The target was a type II toxin-antitoxin system PemK/MazF family toxin from a Marinimicrobia bacterium.

Target sequence: MNCNRWDVVLVKYPFTDPHTIKKRPALVLSTHSIGNNGYAIIMMITTSKATGRNYGDYQLKNWKEAGLLKPSTVKMRFATVNTDIIIKKIGQLQRKDISFLKDIITSFIAH

Starting nanobody (VHH), numbered sequentially along the chain: EVQLLESGGGLVQPGGSLRLSCAASGRTFLGNVVAWFRQAPGKERELVSEIFLVGRTNYADSVKGRFTISRDNSKNTLYLQMNSLKPEDTAVYYCNAQYYTSDEDNNYWGQGTLVTVSS

Modelled complex:
């Protein structure tokens, strides 16, 4: 499916199980095509937990406005996936979260 | 757990109107996506309309301009206003609520309410 940067989408998961029917939220960072195949770089979104904080974790400020049901954290867990595993757009990040997350991603990647 | 209960179905003449309701219990709000589906005798269940938590709506082409989906979060209830009803709208209408988090992948269905459009 077609999707845009900062979209919150449902993806088939785990990626290593071609028969999975499970779906979970992810954040689209970029999209590109190679021939007739569409690809996206995504980041995993998890329900925020009281325990454990990993370097680069970003707790969303406006998670409800982004289409999520619970307070949620964007993890520095990146994957390149075929867009076939992106099932549905359920929302998109809000401006303030985009601004903070851009800074965190840049710092994580460049340092 | 979520339980969904549809109501408002019945017999109506072509051109008439009905308003379907779906009350949800067990949770304080309907999921990421809530929807109305319908199934006519001998046909597969089809999407009629859906509304997302963020307010975006979609409609099947066959109902655009005639049906309106809405939700009332204070009553935890989904509605489908059906106007200008046609015989082809005759079906059992089902309420559907979809909940997705990193820890949850749940899809709940009501038992359905029958809508019959005939003269």
């Amino acid at each position: 499916m077609n999707c845009n940067r900062w979209d919150v989408v449902l993806v088939k998961y785990p990626f290593t199980d071609p028969h999975t029917i499970k779906k979970r939220p992810a954040l689209v960072l970029s999209t590109h095509s190679i021939g007739n195949n569409g690809y996206a770089i995504i980041m995993m979104i998890t329900t925020s937990k009281a325990t454990g904080r990993n370097y680069g974790d970003y707790q969303l400020k406006n998670w409800k406005e982004a289409g999520l049901l619970k307070p949620s954290t964007v993890k520095m867990r990146f994957a390149t996936v075929n867009t076939d595993i992106i099932i549905k757009k359920i929302g998109q990040l809000q401006r303030k979260d985009i601004s903070f997350l851009k800074d965190i991603i840049t710092s994580f990647i460049a340092h | 757990e979520v339980q969904l209960l549809e109501s408002g179905g019945g017999l109506v003449q072509p051109g008439g109107s009905l308003r379907l309701s779906c009350a949800a219990s067990g949770r304080t709000f309907l999921g990421n996506v809530v929807a109305w589906f319908r199934q006519a005798p001998g046909k597969e269940r089809e999407l009629v309309s859906e509304i997302f938590l963020v307010g975006r709506t979609n409609y099947a082409d066959s109902v655009k301009g005639r049906f309106t989906i809405s939700r009332d979060n204070s009553k935890n209830t989904l509605y489908l206003q059906m106007n200008s009803l046609k015989p082809e709208d005759t079906a059992v209408y089902y309420c559907n609520a979809q909940y997705y988090t990193s820890d949850e992948d749940n899809n709940y269905w009501g038992q359905g309410t029958l809508v019959t459009v005939s003269s």

All structures here were modelled, and the binding outcomes drawn from them are predictions rather than measurements.

## Mutant F52I

Predicted affinity fell sharply with F52I in the binder's CDR2. Phe52 had rested against Lys88 and Ile90 on a target strand, whereas the isoleucine mutant could not be placed reliably on the target. Isoleucine is also hydrophobic, but it is shorter and branches next to the backbone, so its shape may have suited this surface poorly. The starting design remained the baseline.

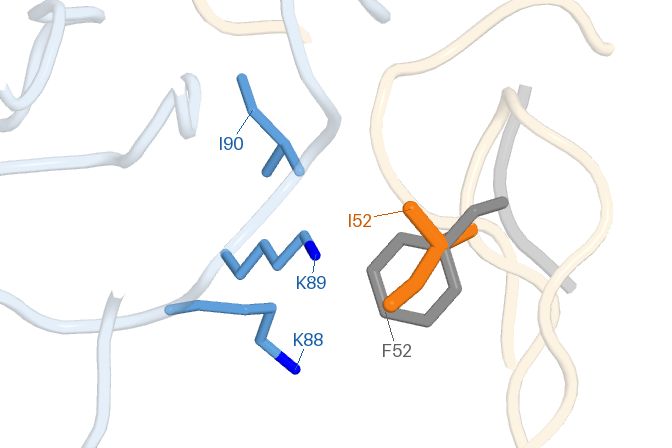
F52I beside target Lys88, Lys89 and Ile90, with the old side chain gray, the new one orange and target residues blue. Here and below, any dashes link polar atoms that lie close in one sampled model; some don't hold up in repeat predictions, and the text doesn't count them.

## Mutant F29N

With F29N in CDR1, predicted binding was stronger. Phe29 had packed against Leu69 in a target loop, while the smaller, polar Asn29 only grazed it. Reduced contact does not itself explain a gain, though shedding the bulky ring may have let CDR1 settle more comfortably. F29N became the baseline.

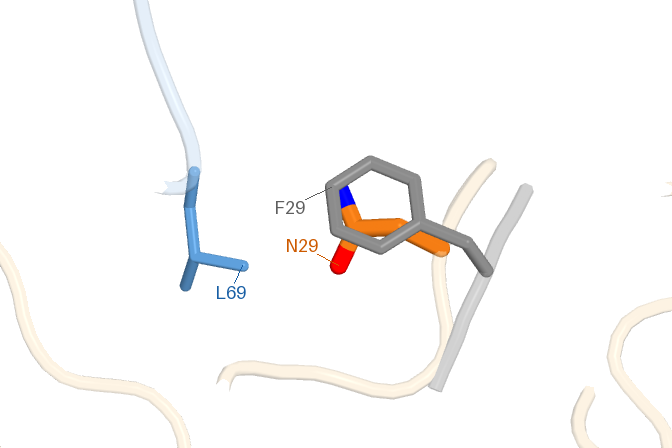
F29N next to target Leu69.

## Mutant E50T

The CDR2 substitution E50T was expected to reduce affinity. Glu50 had formed a salt bridge with target Lys88, and Thr50 made no lasting contact with the target. Threonine has neither the negative charge nor the reach of glutamate, so the lost charge pair was the likely cause. The baseline kept Glu50.

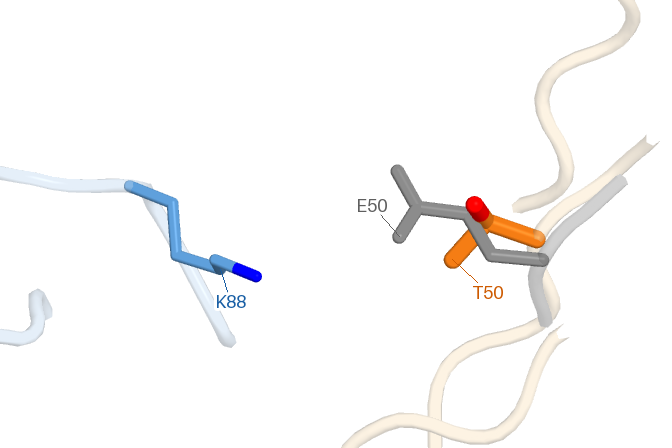
E50T with target Lys88.

## Mutant F52S

The modelled interaction got weaker with F52S. Where the phenyl ring had covered target Lys88 and Ile90, serine just brushed Ile90. Nearby, binder Val54 lost its packing on target Gly91, and binder Arg56 came close to target Lys89, pairing two positive charges. Serine was probably too small to support CDR2 against this strand, and it was not kept.

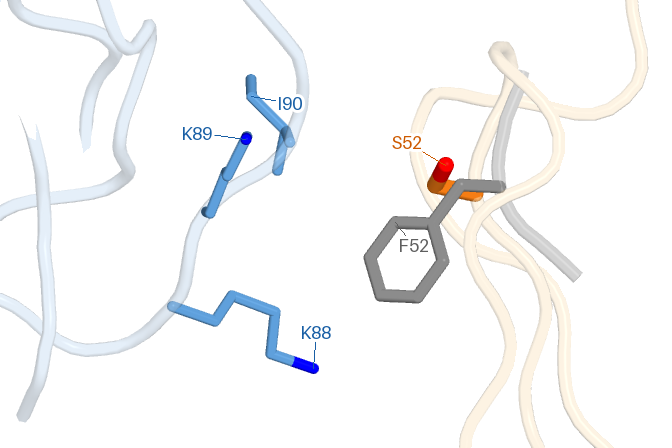
F52S alongside target Lys88, Lys89 and Ile90.

## Mutant F52Y

F52Y ranked about level with the baseline in predicted binding. Tyr52 lay against target Lys88 and Ile90 just as phenylalanine had. The shared ring apparently did the work, offering a flat face to the isoleucine and the lysine's hydrocarbon stem, while the added hydroxyl found no partner. Phe52 stayed.

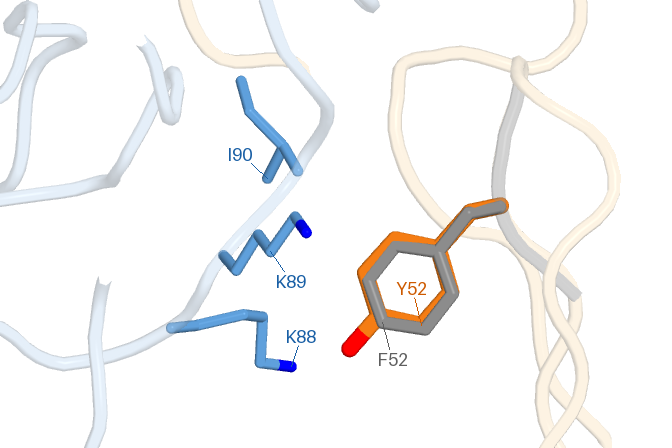
F52Y against target Lys88, Lys89 and Ile90.

## Mutant T101L

In CDR3, T101L made predicted binding much weaker. Thr101 had nestled against Leu69 and Lys70 in the target loop, but with leucine the model found no dependable binding arrangement. Leucine adds bulk and removes a hydroxyl, and either change could have disturbed a closely fitted site. The substitution was dropped.

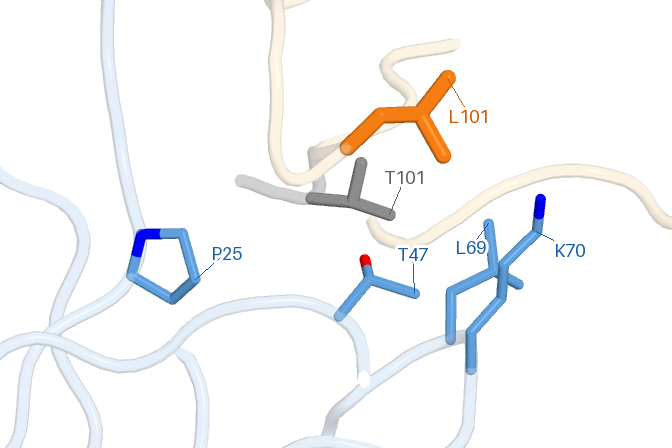
T101L among target Pro25, Thr47, Leu69 and Lys70.

## Mutant G31L

G31L in CDR1 was expected to reduce affinity greatly. Gly31 had made only glancing contact with target Leu69, and the mutant's position on the target was uncertain. Glycine allows backbone angles that other residues adopt with difficulty, so it may have mattered more for loop shape than for contact. The baseline retained it.

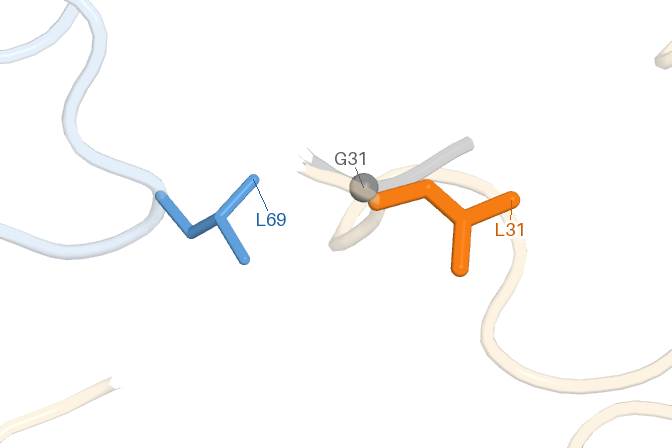
G31L near target Leu69.

## Mutant E50P

A large fall in predicted affinity followed E50P. The substitution removed the carboxylate that paired with target Lys88, and no convincing complex emerged. Threonine had lost the same salt bridge at less cost, suggesting that proline also distorted the binder's strand with its rigid ring and missing backbone NH. It was not carried forward.

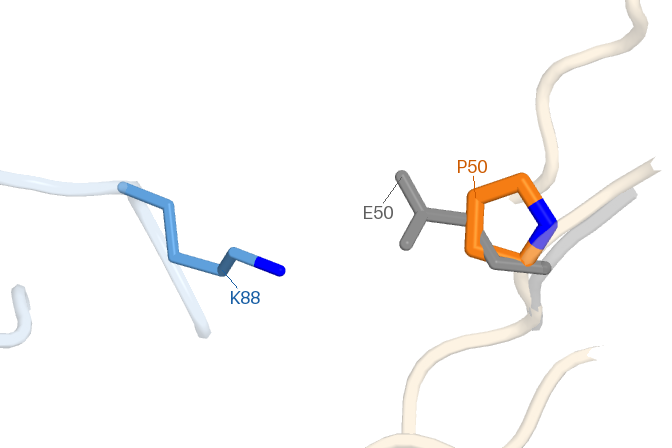
E50P overlaid on the baseline's pose, with target Lys88.

## Mutant V34A

V34A, at the end of CDR1, was expected to enhance affinity. Neither valine nor alanine made steady contact with the target, so the contacts offered no explanation. A smaller side chain might have given the neighbouring binding loops room to adjust. The baseline became F29N/V34A.

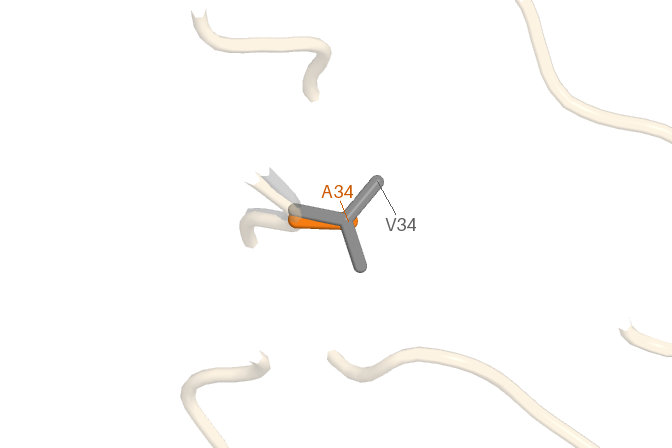
V34A, with no target residue close enough to be drawn.

## Mutant T101V

The modelled interaction got far weaker with T101V. Val101 still packed against target Leu69 and Lys70, but the adjacent binder residue, Ser102, no longer packed against target Thr46. Valine nearly matches threonine in shape, with a methyl in place of the hydroxyl. Taken with the leucine mutant, this suggested that the hydroxyl mattered, perhaps for holding CDR3 in position. Thr101 was retained.

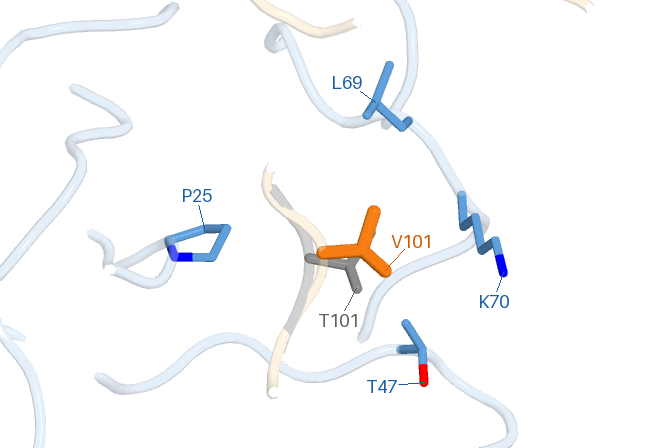
T101V surrounded by target Pro25, Thr47, Leu69 and Lys70.

## Mutant N29W

N29W ranked far below the baseline in predicted affinity. Asn29 had sat at the edge of target Leu69, and tryptophan left the complex without a well-defined arrangement. As the earlier replacement of phenylalanine had suggested, a large hydrophobic ring seemed unwelcome in this part of CDR1. The baseline did not change.

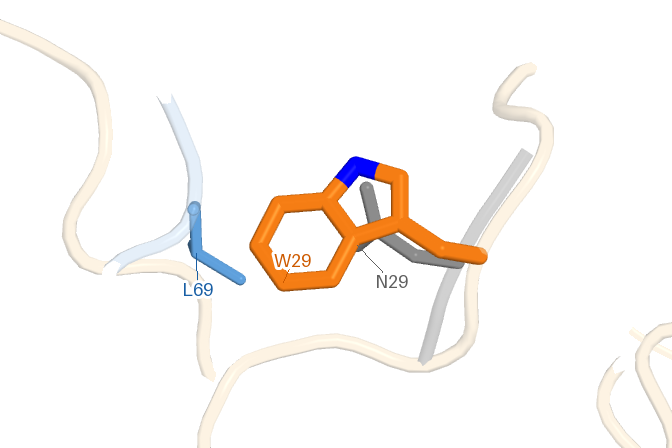
N29W superimposed on the baseline's pose, beside target Leu69.

## Mutant Y99I

Predicted binding was weaker with Y99I in CDR3. Ile99 packed on target Leu69, as tyrosine had, and binder Asn32 gained packing against target Ile90. The contacts therefore did not account for the decline, although tyrosine's broad ring may have covered the leucine better or braced CDR3. Tyr99 stayed in the baseline.

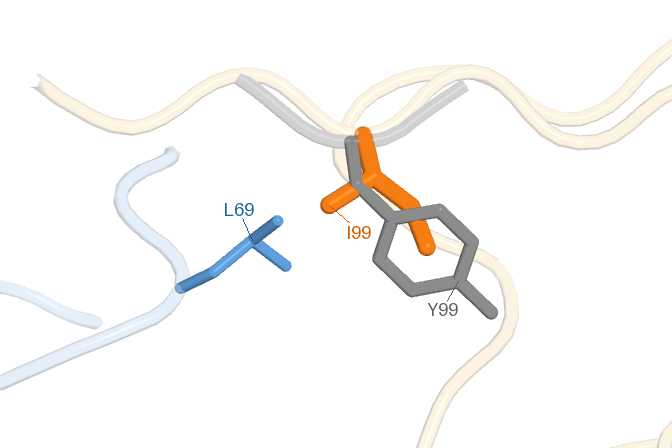
Y99I against target Leu69.

## Mutant G31E

With G31E, predicted affinity dropped steeply. Glycine had lightly touched target Leu69, while the glutamate mutant gave no trustworthy placement. Although the target has lysines nearby, adding a negative charge did not help. Poor results with both a charged and a hydrophobic residue pointed to a need for space or backbone freedom, and Gly31 was kept.

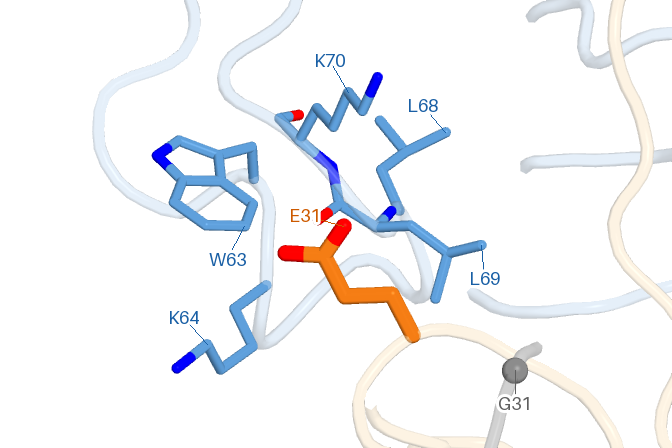
G31E laid onto the baseline's pose, near target Trp63, Lys64, Leu68, Leu69 and Lys70.

## Mutant G31Y

G31Y ranked lower in predicted binding, though by less than the other substitutions at this position. Despite its size, Tyr31 made as little contact with target Leu69 as glycine had. Elsewhere, binder Gln98 gained a hydrogen bond to target Lys88, and binder Glu104 a salt bridge to target Lys70. These additions may have reflected a rearrangement that cost more than it returned. Since tyrosine was the largest replacement, bulk alone could not explain the series. The baseline stood.

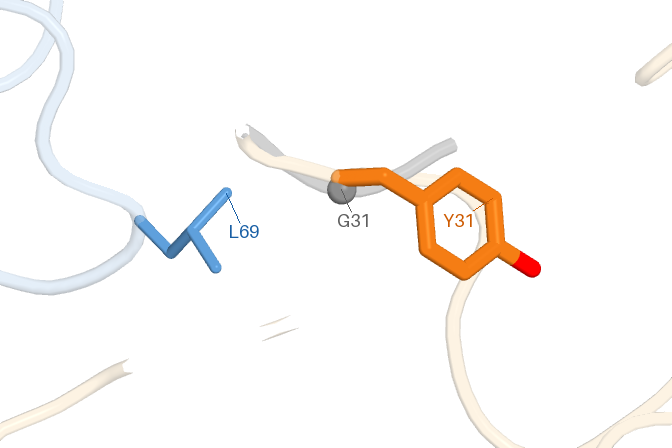
G31Y next to target Leu69.

## Mutant F52Q

Predicted affinity was essentially unchanged by F52Q. Gln52 kept the packing on target Ile90, gave up that on Lys88, and hydrogen-bonded to the backbone of Lys89. Binder Arg56 lost its own bond to that backbone and lay near the like-charged Lys89 side chain. Gains and losses seemed to cancel, suggesting that a long, polar side chain could stand in for the ring. The baseline kept Phe52.

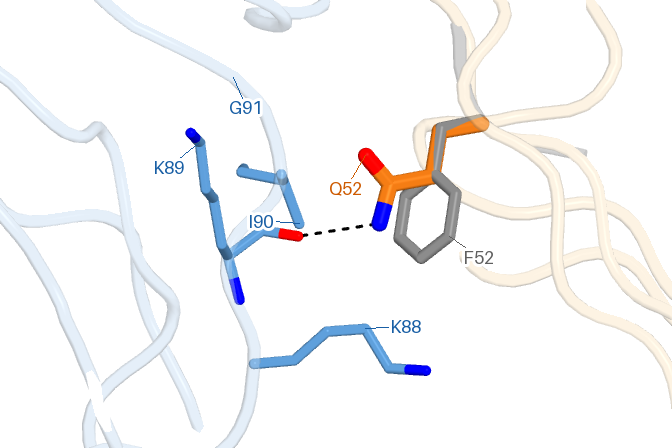
F52Q along target Lys88, Lys89, Ile90 and Gly91.

## Mutant N29L

N29L weakened the modelled interaction. Like asparagine, Leu29 only skimmed target Leu69. In CDR3, a hydrogen bond to target Thr47 passed from binder Ser102 to binder Asp103, an exchange that did not clearly explain the loss. Leucine is close to asparagine in size, so polarity probably contributed to asparagine's advantage over all three hydrophobic residues. Asn29 was retained.

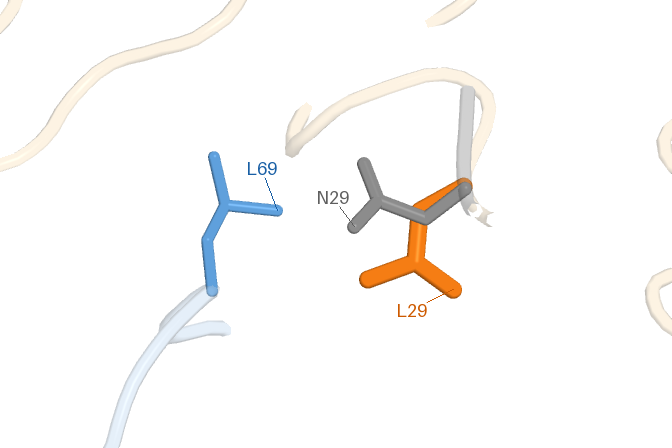
N29L close to target Leu69.

## Mutant D105Y

For D105Y in CDR3, predicted binding was far weaker. Asp105 had packed against target Lys22 and hydrogen-bonded to the backbone of Lys23. Tyr105 packed on Lys23 and hydrogen-bonded to it, but both original contacts were gone. A short, acidic side chain probably suited this pair of lysines better than a large, neutral ring. The substitution was not adopted.

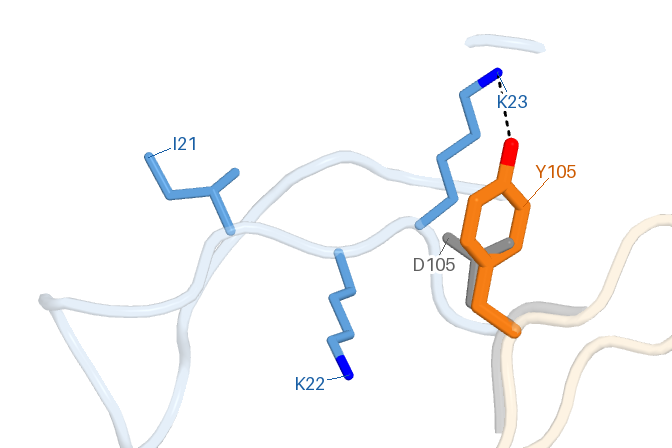
D105Y beside target Ile21, Lys22 and Lys23.

## The resulting design

The best design was F29N/V34A, which ranked far higher than the starting nanobody in predicted binding and had a confidently modelled interface.

Final sequence: EVQLLESGGGLVQPGGSLRLSCAASGRTNLGNVAAWFRQAPGKERELVSEIFLVGRTNYADSVKGRFTISRDNSKNTLYLQMNSLKPEDTAVYYCNAQYYTSDEDNNYWGQGTLVTVSS

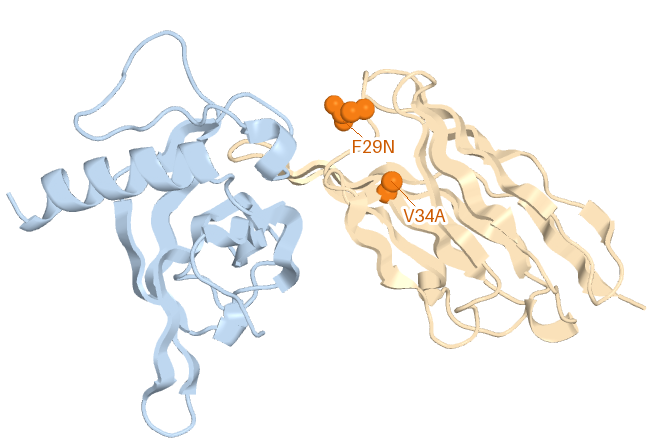
The whole final complex, with the target pale blue, the binder pale orange and the side chains changed by F29N/V34A as orange spheres.

## What the predictions favor

Along the target strand from Lys88 to Gly91, the predictions favored an acidic residue at binder position 50, where glutamate reached Lys88. Position 52 seemed to need enough reach to lie against Ile90: phenylalanine, tyrosine and glutamine performed similarly, while serine and isoleucine fared worse. Binder Val54 and Arg56 also engaged this strand but were not varied.

At the target loop from Gly67 to Lys70, the preferred binder residues were aromatic Tyr99 against Leu69 and small, hydroxyl-bearing Thr101 against Leu69 and Lys70. Short, acidic Asp105 suited target Lys22 and Lys23. Other contacts, untested by substitution, came from binder Asn32 and Leu53 at the target loop, Tyr100 at target Leu10 and Lys23, and Ser102 at target Thr46 and Thr47.

Both gains in predicted affinity came from smaller CDR1 side chains with little or no target contact, polar Asn29 and compact Ala34. The predictions argued against hydrophobic residues at binder positions 29 and 101, replacing Gly31, losing the charge at 50 (especially to proline), and a bulky ring at 105.